Designing a nanobody against the MATH domain of Arabidopsis At3g58370

The target is the MATH domain of MATH domain and coiled-coil domain-containing protein At3g58370, from Arabidopsis thaliana.

Target sequence: DNKFTWVIKNFSTLQYDKIYSDPFVIGGCKWHLLAYPKGNKFNNSLSLYLVVDDARALPCGWRRYAQFSLTIINQLTDKLSQRGEKQNWFNQRNLGSGFTSMIPLPNLHAKNAGYLVNGEVKIVVEI

Starting nanobody, numbered sequentially rather than by an antibody scheme: QVQLVESGGALVQPGGSLRLSCAASGFTFSTLDMRWYRQAPGKEREWVAGISYVENTTSYEDSVEGRFTISRDDARNTVYLQMNSLKPEDTAVYYCTKETLNRRRNTPNYYWGQGTQVTVSS

All structures and binding effects here are computed, and none is measured.

1. R35Y/T107L gives a better predicted binder than the starting nanobody. In CDR1, Arg35 forms a salt bridge with target Asp17, whereas Tyr35 hydrogen-bonds to target Lys18. In CDR3, Leu107 keeps threonine's contact with target Tyr16 and also reaches Ile19, a plausible reward for a larger hydrophobic side chain. The pose shifts too, giving CDR2 backbone hydrogen bonds to target Leu95 and Gly96, so neither change can take sole credit. This design becomes the incumbent.

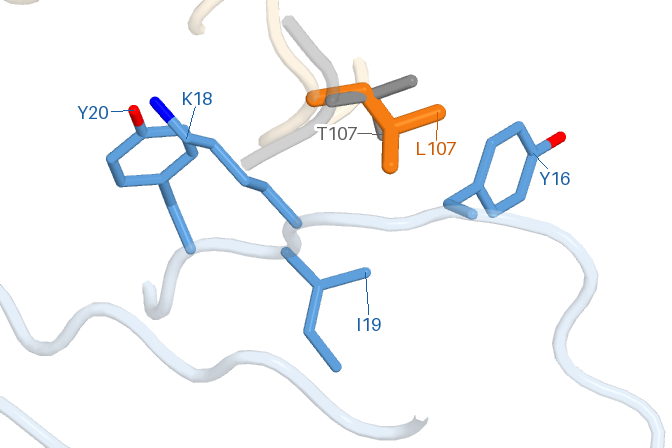
T107L near target Tyr16 and Ile19, with the old binder overlaid on the new pose (old side chain gray, new one orange, target residues blue). Throughout, dashed lines are the polar contacts of just the one model drawn; only those that persist from model to model count as bonds in the text.

2. T28S/D33A/R103P is predicted to be very harmful, and no reliable pose emerges. In the incumbent, binder Asp33 pairs with target Lys18 and binder Arg103 with target Asp53, while binder Thr28 only grazes the target. Losing two salt bridges is a likely cause, and proline may also distort CDR3.

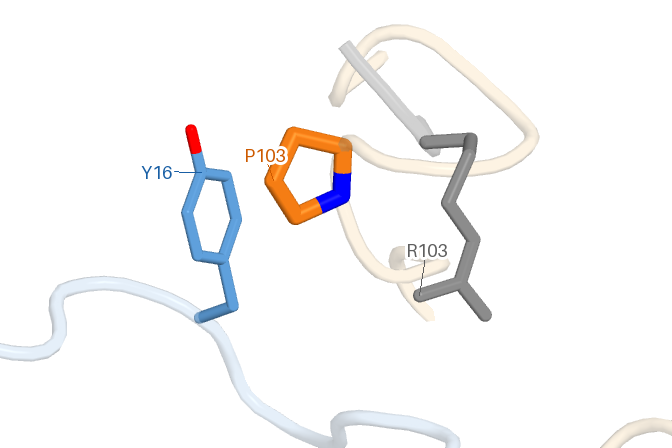
R103P and target Tyr16, with the old binder overlaid on the new pose.

3. With Y53L/E55R, predicted affinity increases slightly. In CDR2, Leu53 keeps the backbone bond and packing with target Leu95 and adds contact with Arg93. Binder Arg55 gives up glutamate's salt bridge to target Lys86, but still lies against Tyr49 and now hydrogen-bonds to Tyr36. Trading one set of contacts for another may explain the small margin. Both changes carry forward.

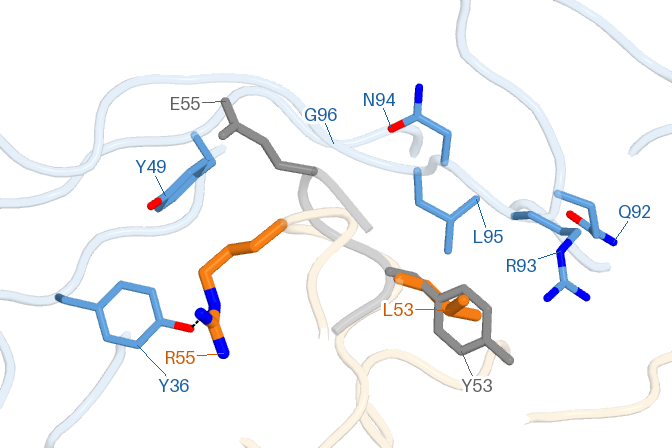
Y53L/E55R among target Tyr36, Tyr49, Arg93 and Leu95.

4. T28Y/P108Y is a much poorer predicted binder than the incumbent. Tyr28 in CDR1 settles against target Arg56, and Tyr108 in CDR3 adds target Leu34 to proline's contacts with Lys18 and Tyr20. Binder Ser30 loses its hydrogen bonds to the target backbone but finds other contacts. These exchanges do not explain so large a drop; perhaps CDR3 needs the rigidity of proline.

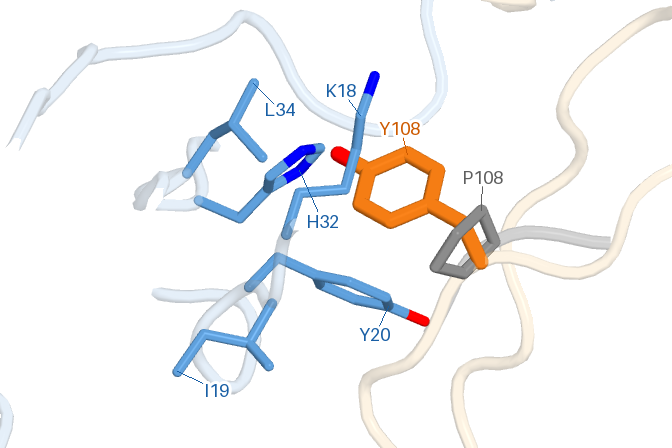
P108Y beside target Lys18, Tyr20 and Leu34.

5. N56L/P108M is predicted to be strongly deleterious. The incumbent's Asn56, in CDR2, rests on target Asn94, and its Pro108 on target Lys18 and Tyr20. The new design cannot be placed with confidence, so its contacts are unknown. Flexible methionine may fail to hold the loop as proline does, though the leucine could also be responsible.

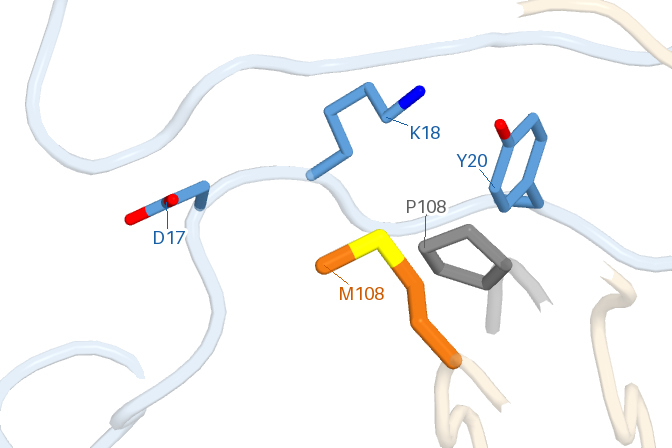
P108M near target Asp17, Lys18 and Tyr20.

6. Predicted affinity decreases sharply with S30E/V54H, leaving the pose uncertain. Before the change, binder Ser30 hydrogen-bonds to the backbone of target Ala55 and Arg56, and binder Val54 nestles against target Leu34 and Val51. Histidine may be too large and polar for that hydrophobic patch, while glutamate would bring negative charge near target Asp53 and Asp54.

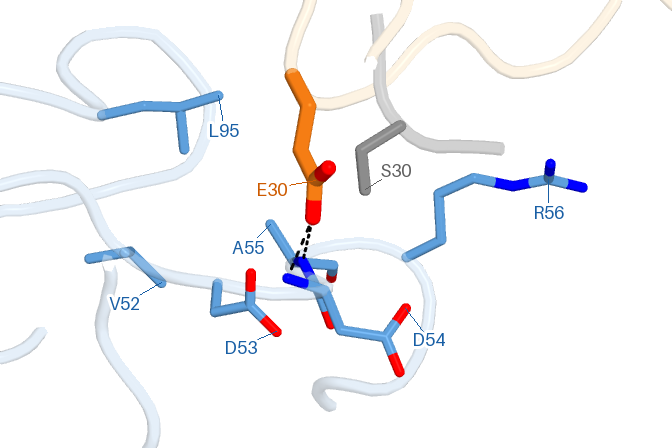
S30E alongside target Asp53, Asp54, Ala55 and Arg56.

7. R55A/N106I is predicted to be highly harmful, with no dependable binding geometry. Alanine is too short to replace binder Arg55 against target Tyr36 and Tyr49. In CDR3, Asn106 pairs its backbone with target Tyr20 and hydrogen-bonds to Asp22, and an isoleucine side chain cannot supply the latter bond. Either loss could matter.

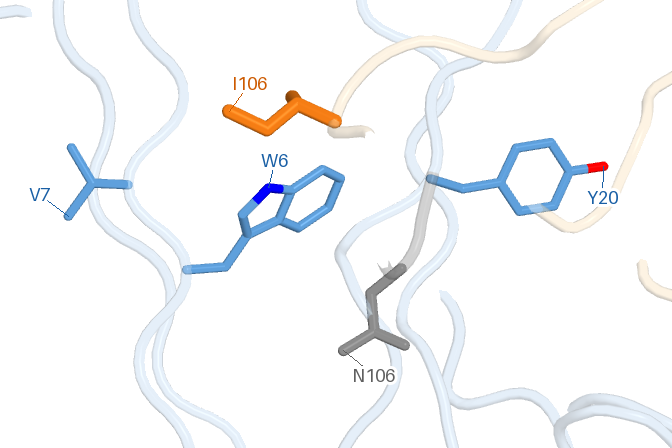
N106I with target Trp6, Val7 and Tyr20, the old binder overlaid on the new pose.

8. F29S/N56D is predicted to be neutral. Binder position 29, in CDR1, only brushes target Arg56 with either side chain, and binder Asp56 sits against target Asn94 as the similarly shaped asparagine does. Some hydrogen bonds rearrange elsewhere, with no apparent net effect. The incumbent stays.

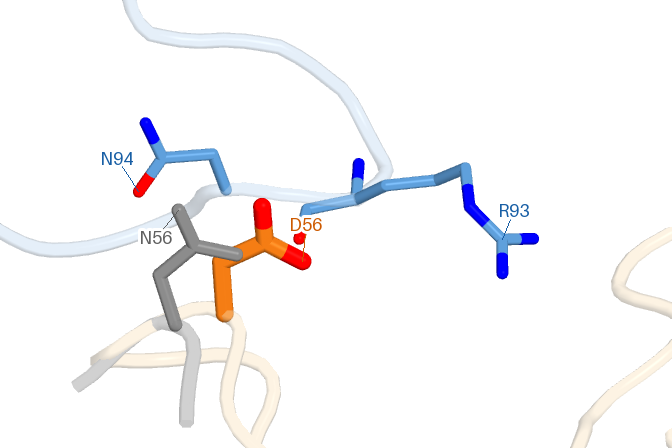
N56D beside target Arg93 and Asn94.

9. D33F/N56K/P108S makes a far poorer predicted binder, whose placement is unresolved. It removes the charge that pairs binder Asp33 with target Lys18, along with the proline that lies against the same lysine. That double disturbance is a plausible cause, although replacing binder Asn56 next to target Asn94 may contribute.

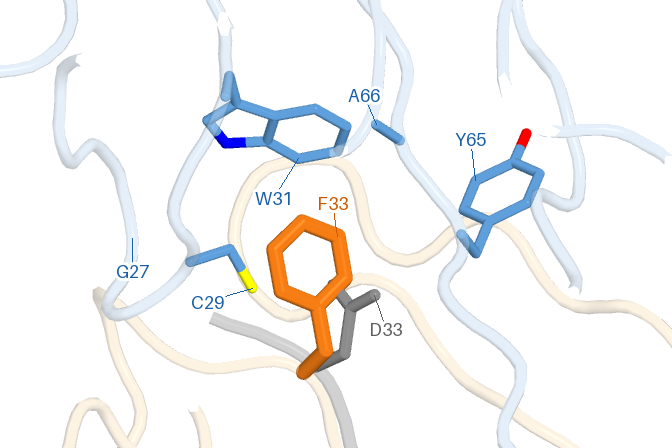
D33F with target Cys29, Trp31 and Tyr65, the old binder overlaid on the new pose.

10. L53F/L107S is predicted to be very deleterious and yields no trustworthy pose. The incumbent's Leu53 touches target Arg93 and Leu95, and its Leu107 covers target Tyr16 and Ile19. Phenylalanine preserves hydrophobic character, whereas small, polar serine does not. That makes L107S the likelier culprit, without isolating it.

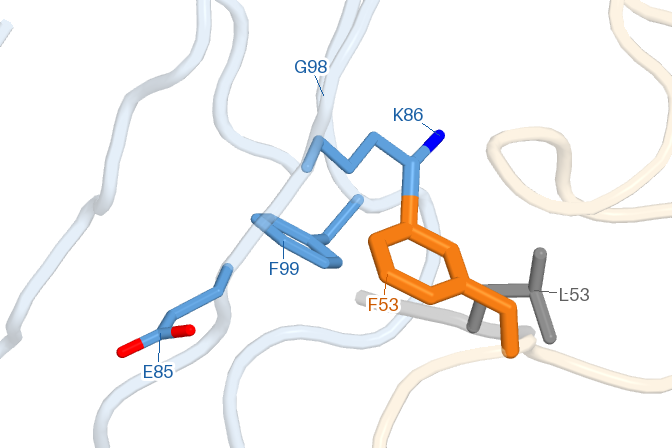
L53F with target Glu85, Lys86 and Phe99, the old binder overlaid on the new pose.

11. F29S/L53F/R55E is predicted to be beneficial. Binder Glu55 leaves target Tyr36 and regains the salt bridge to Lys86, packing with Ser97 and hydrogen bonds to the backbone of Gly96 and Gly98. Binder Phe53 maintains the hold on target Leu95, and binder Ser29 remains peripheral. The glutamate network looks favorable but cannot be the whole explanation: design 1 has it too, and differs only at positions 29 and 53. All three changes enter the incumbent.

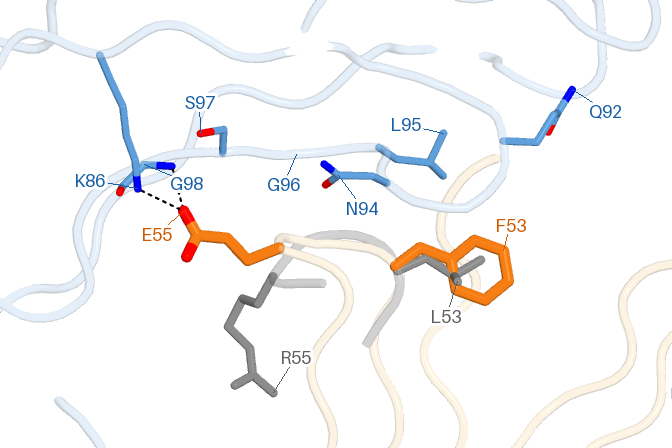
L53F/R55E among target Lys86, Leu95, Gly96, Ser97 and Gly98.

12. With N106D/P108Y, predicted affinity decreases steeply and no convincing complex forms. Binder Asn106 hydrogen-bonds to target Asp22, so an aspartate there would probably face a like charge. Binder Pro108 is also lost again from its place against target Lys18 and Tyr20, and the two effects cannot be separated.

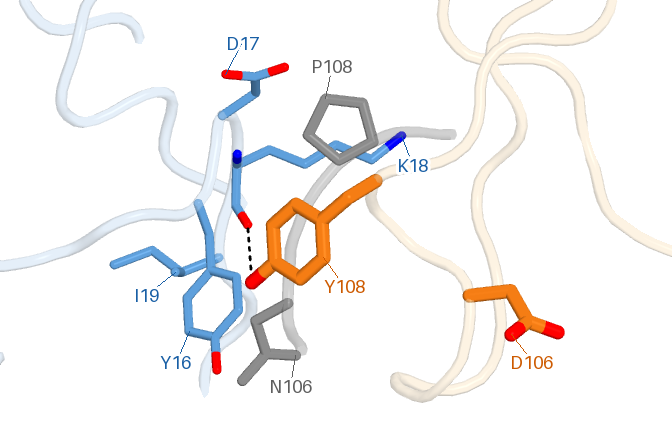
N106D/P108Y with target Tyr16 through Ile19, the old binder overlaid on the new pose.

13. F27E/E55D is predicted to be harmful. Binder Asp55 keeps the charge but loses the salt bridge to target Lys86 and only skims Tyr49, suggesting that a side chain one methylene shorter lacks the reach. Nearby, binder Phe53 comes off target Leu95. In CDR1, position 27 also loses its backbone hydrogen bond to target Arg56.

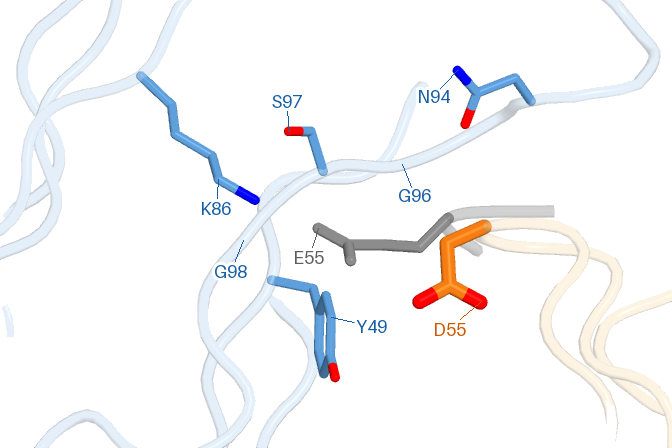
E55D near target Tyr49, Lys86 and Gly96.

14. N106F/L107Y is a much poorer predicted binder. Binder Phe106 retains the backbone pairing with target Tyr20 and gains contact with Leu14, Tyr16 and Ile19, but forfeits the bond to Asp22. Binder Tyr107 touches target Tyr16 without Ile19, and the salt bridge from framework Asp74 to target Arg93 disappears. Extra aromatic surface seems a poor substitute for the original fit.

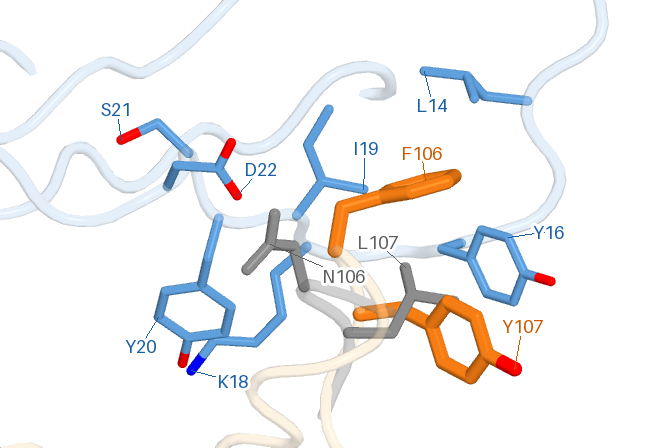
N106F/L107Y among target Leu14, Tyr16, Ile19, Tyr20 and Asp22.

15. D33S/L107T is predicted to be strongly deleterious. Binder Ser33 still hydrogen-bonds to target Lys18 but offers no countercharge. Binder Thr107, the starting residue, again contacts target Tyr16 and misses Ile19. Both changes plausibly weaken their sites, and binder Phe53 also loses its grip on target Leu95.

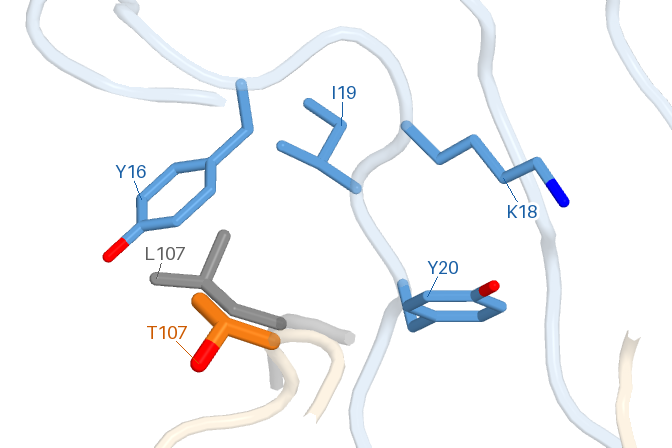
L107T beside target Tyr16 and Ile19.

16. E55T/P108M brings a large decrease in predicted affinity, with no well-defined pose. Threonine has neither the length nor the charge with which binder Glu55 engages target Lys86. Methionine displaces binder Pro108 from target Lys18 and Tyr20, as in design 5, so either change could account for the result.

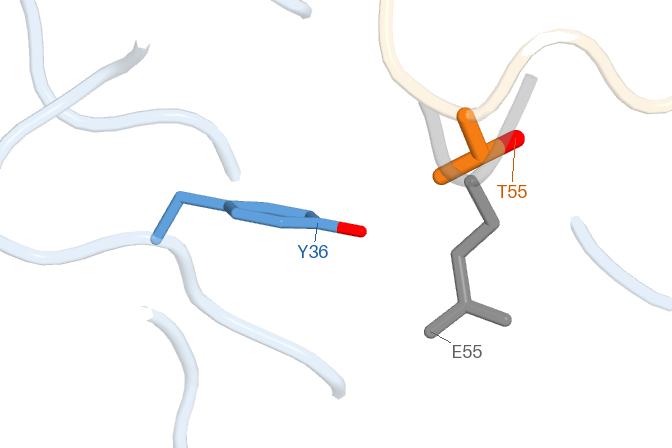
E55T and target Tyr36, with the old binder overlaid on the new pose.

17. S29E/N56Q is predicted to be very harmful. Binder Glu29, like serine, hardly meets target Arg56. Binder Gln56 turns a glancing contact with target Arg93 and Asn94 into packing and a hydrogen bond to the Arg93 backbone. The local contacts therefore do not explain the drop. Losses in CDR3 may matter more, as Leu107 leaves target Ile19 and Pro108 leaves target Lys18.

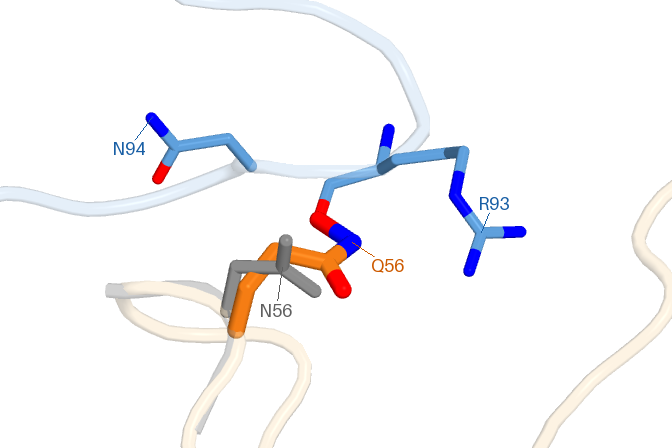
N56Q beside target Arg93 and Asn94.

The best overall is design 11, which carries F29S/R35Y/Y53F/T107L relative to the start, with position 55 back at glutamate. It is a far better predicted binder than the starting nanobody, although confidence in its modelled interface is only moderate.

Final sequence: QVQLVESGGALVQPGGSLRLSCAASGFTSSTLDMYWYRQAPGKEREWVAGISFVENTTSYEDSVEGRFTISRDDARNTVYLQMNSLKPEDTAVYYCTKETLNRRRNLPNYYWGQGTQVTVSS

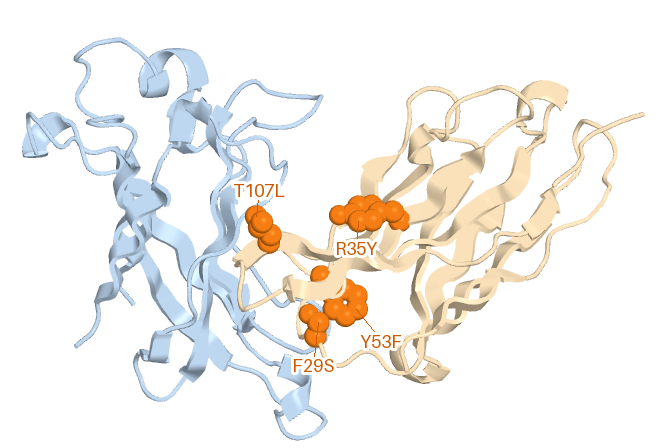
The final complex, with the target pale blue, the binder pale orange and side chains that differ from the start as orange spheres.

The predictions favor a binder that holds two target loops at once. Around the first, from Tyr16 to Asp22, they favor acidic binder residues at 33 and 99 to pair with target Lys18, with binder Tyr35 adding a hydrogen bond. CDR3 does best with a neutral amide, Asn106, facing target Asp22, an aliphatic Leu107 spanning target Tyr16 and Ile19, and Pro108 against target Lys18 and Tyr20.

Around the second loop, from Gln92 to Gly98, they favor CDR2 backbone pairing, a hydrophobic residue such as Phe53 on target Leu95, and compact Val54 against target Leu34. Binder position 55 appears to need length: glutamate reaches target Lys86 and arginine finds an alternative at Tyr36, whereas designs with alanine, threonine or aspartate all fare worse.

Designs to avoid, on these predictions, are those that remove the charge at binder position 33, replace Asn106 or Pro108, or exchange Leu107 for serine, threonine or tyrosine. Added local contact is no guarantee of better predicted affinity, as designs 4, 14 and 17 show. Because every design combines changes, and Glu99 is never varied, these preferences for individual positions remain inferences.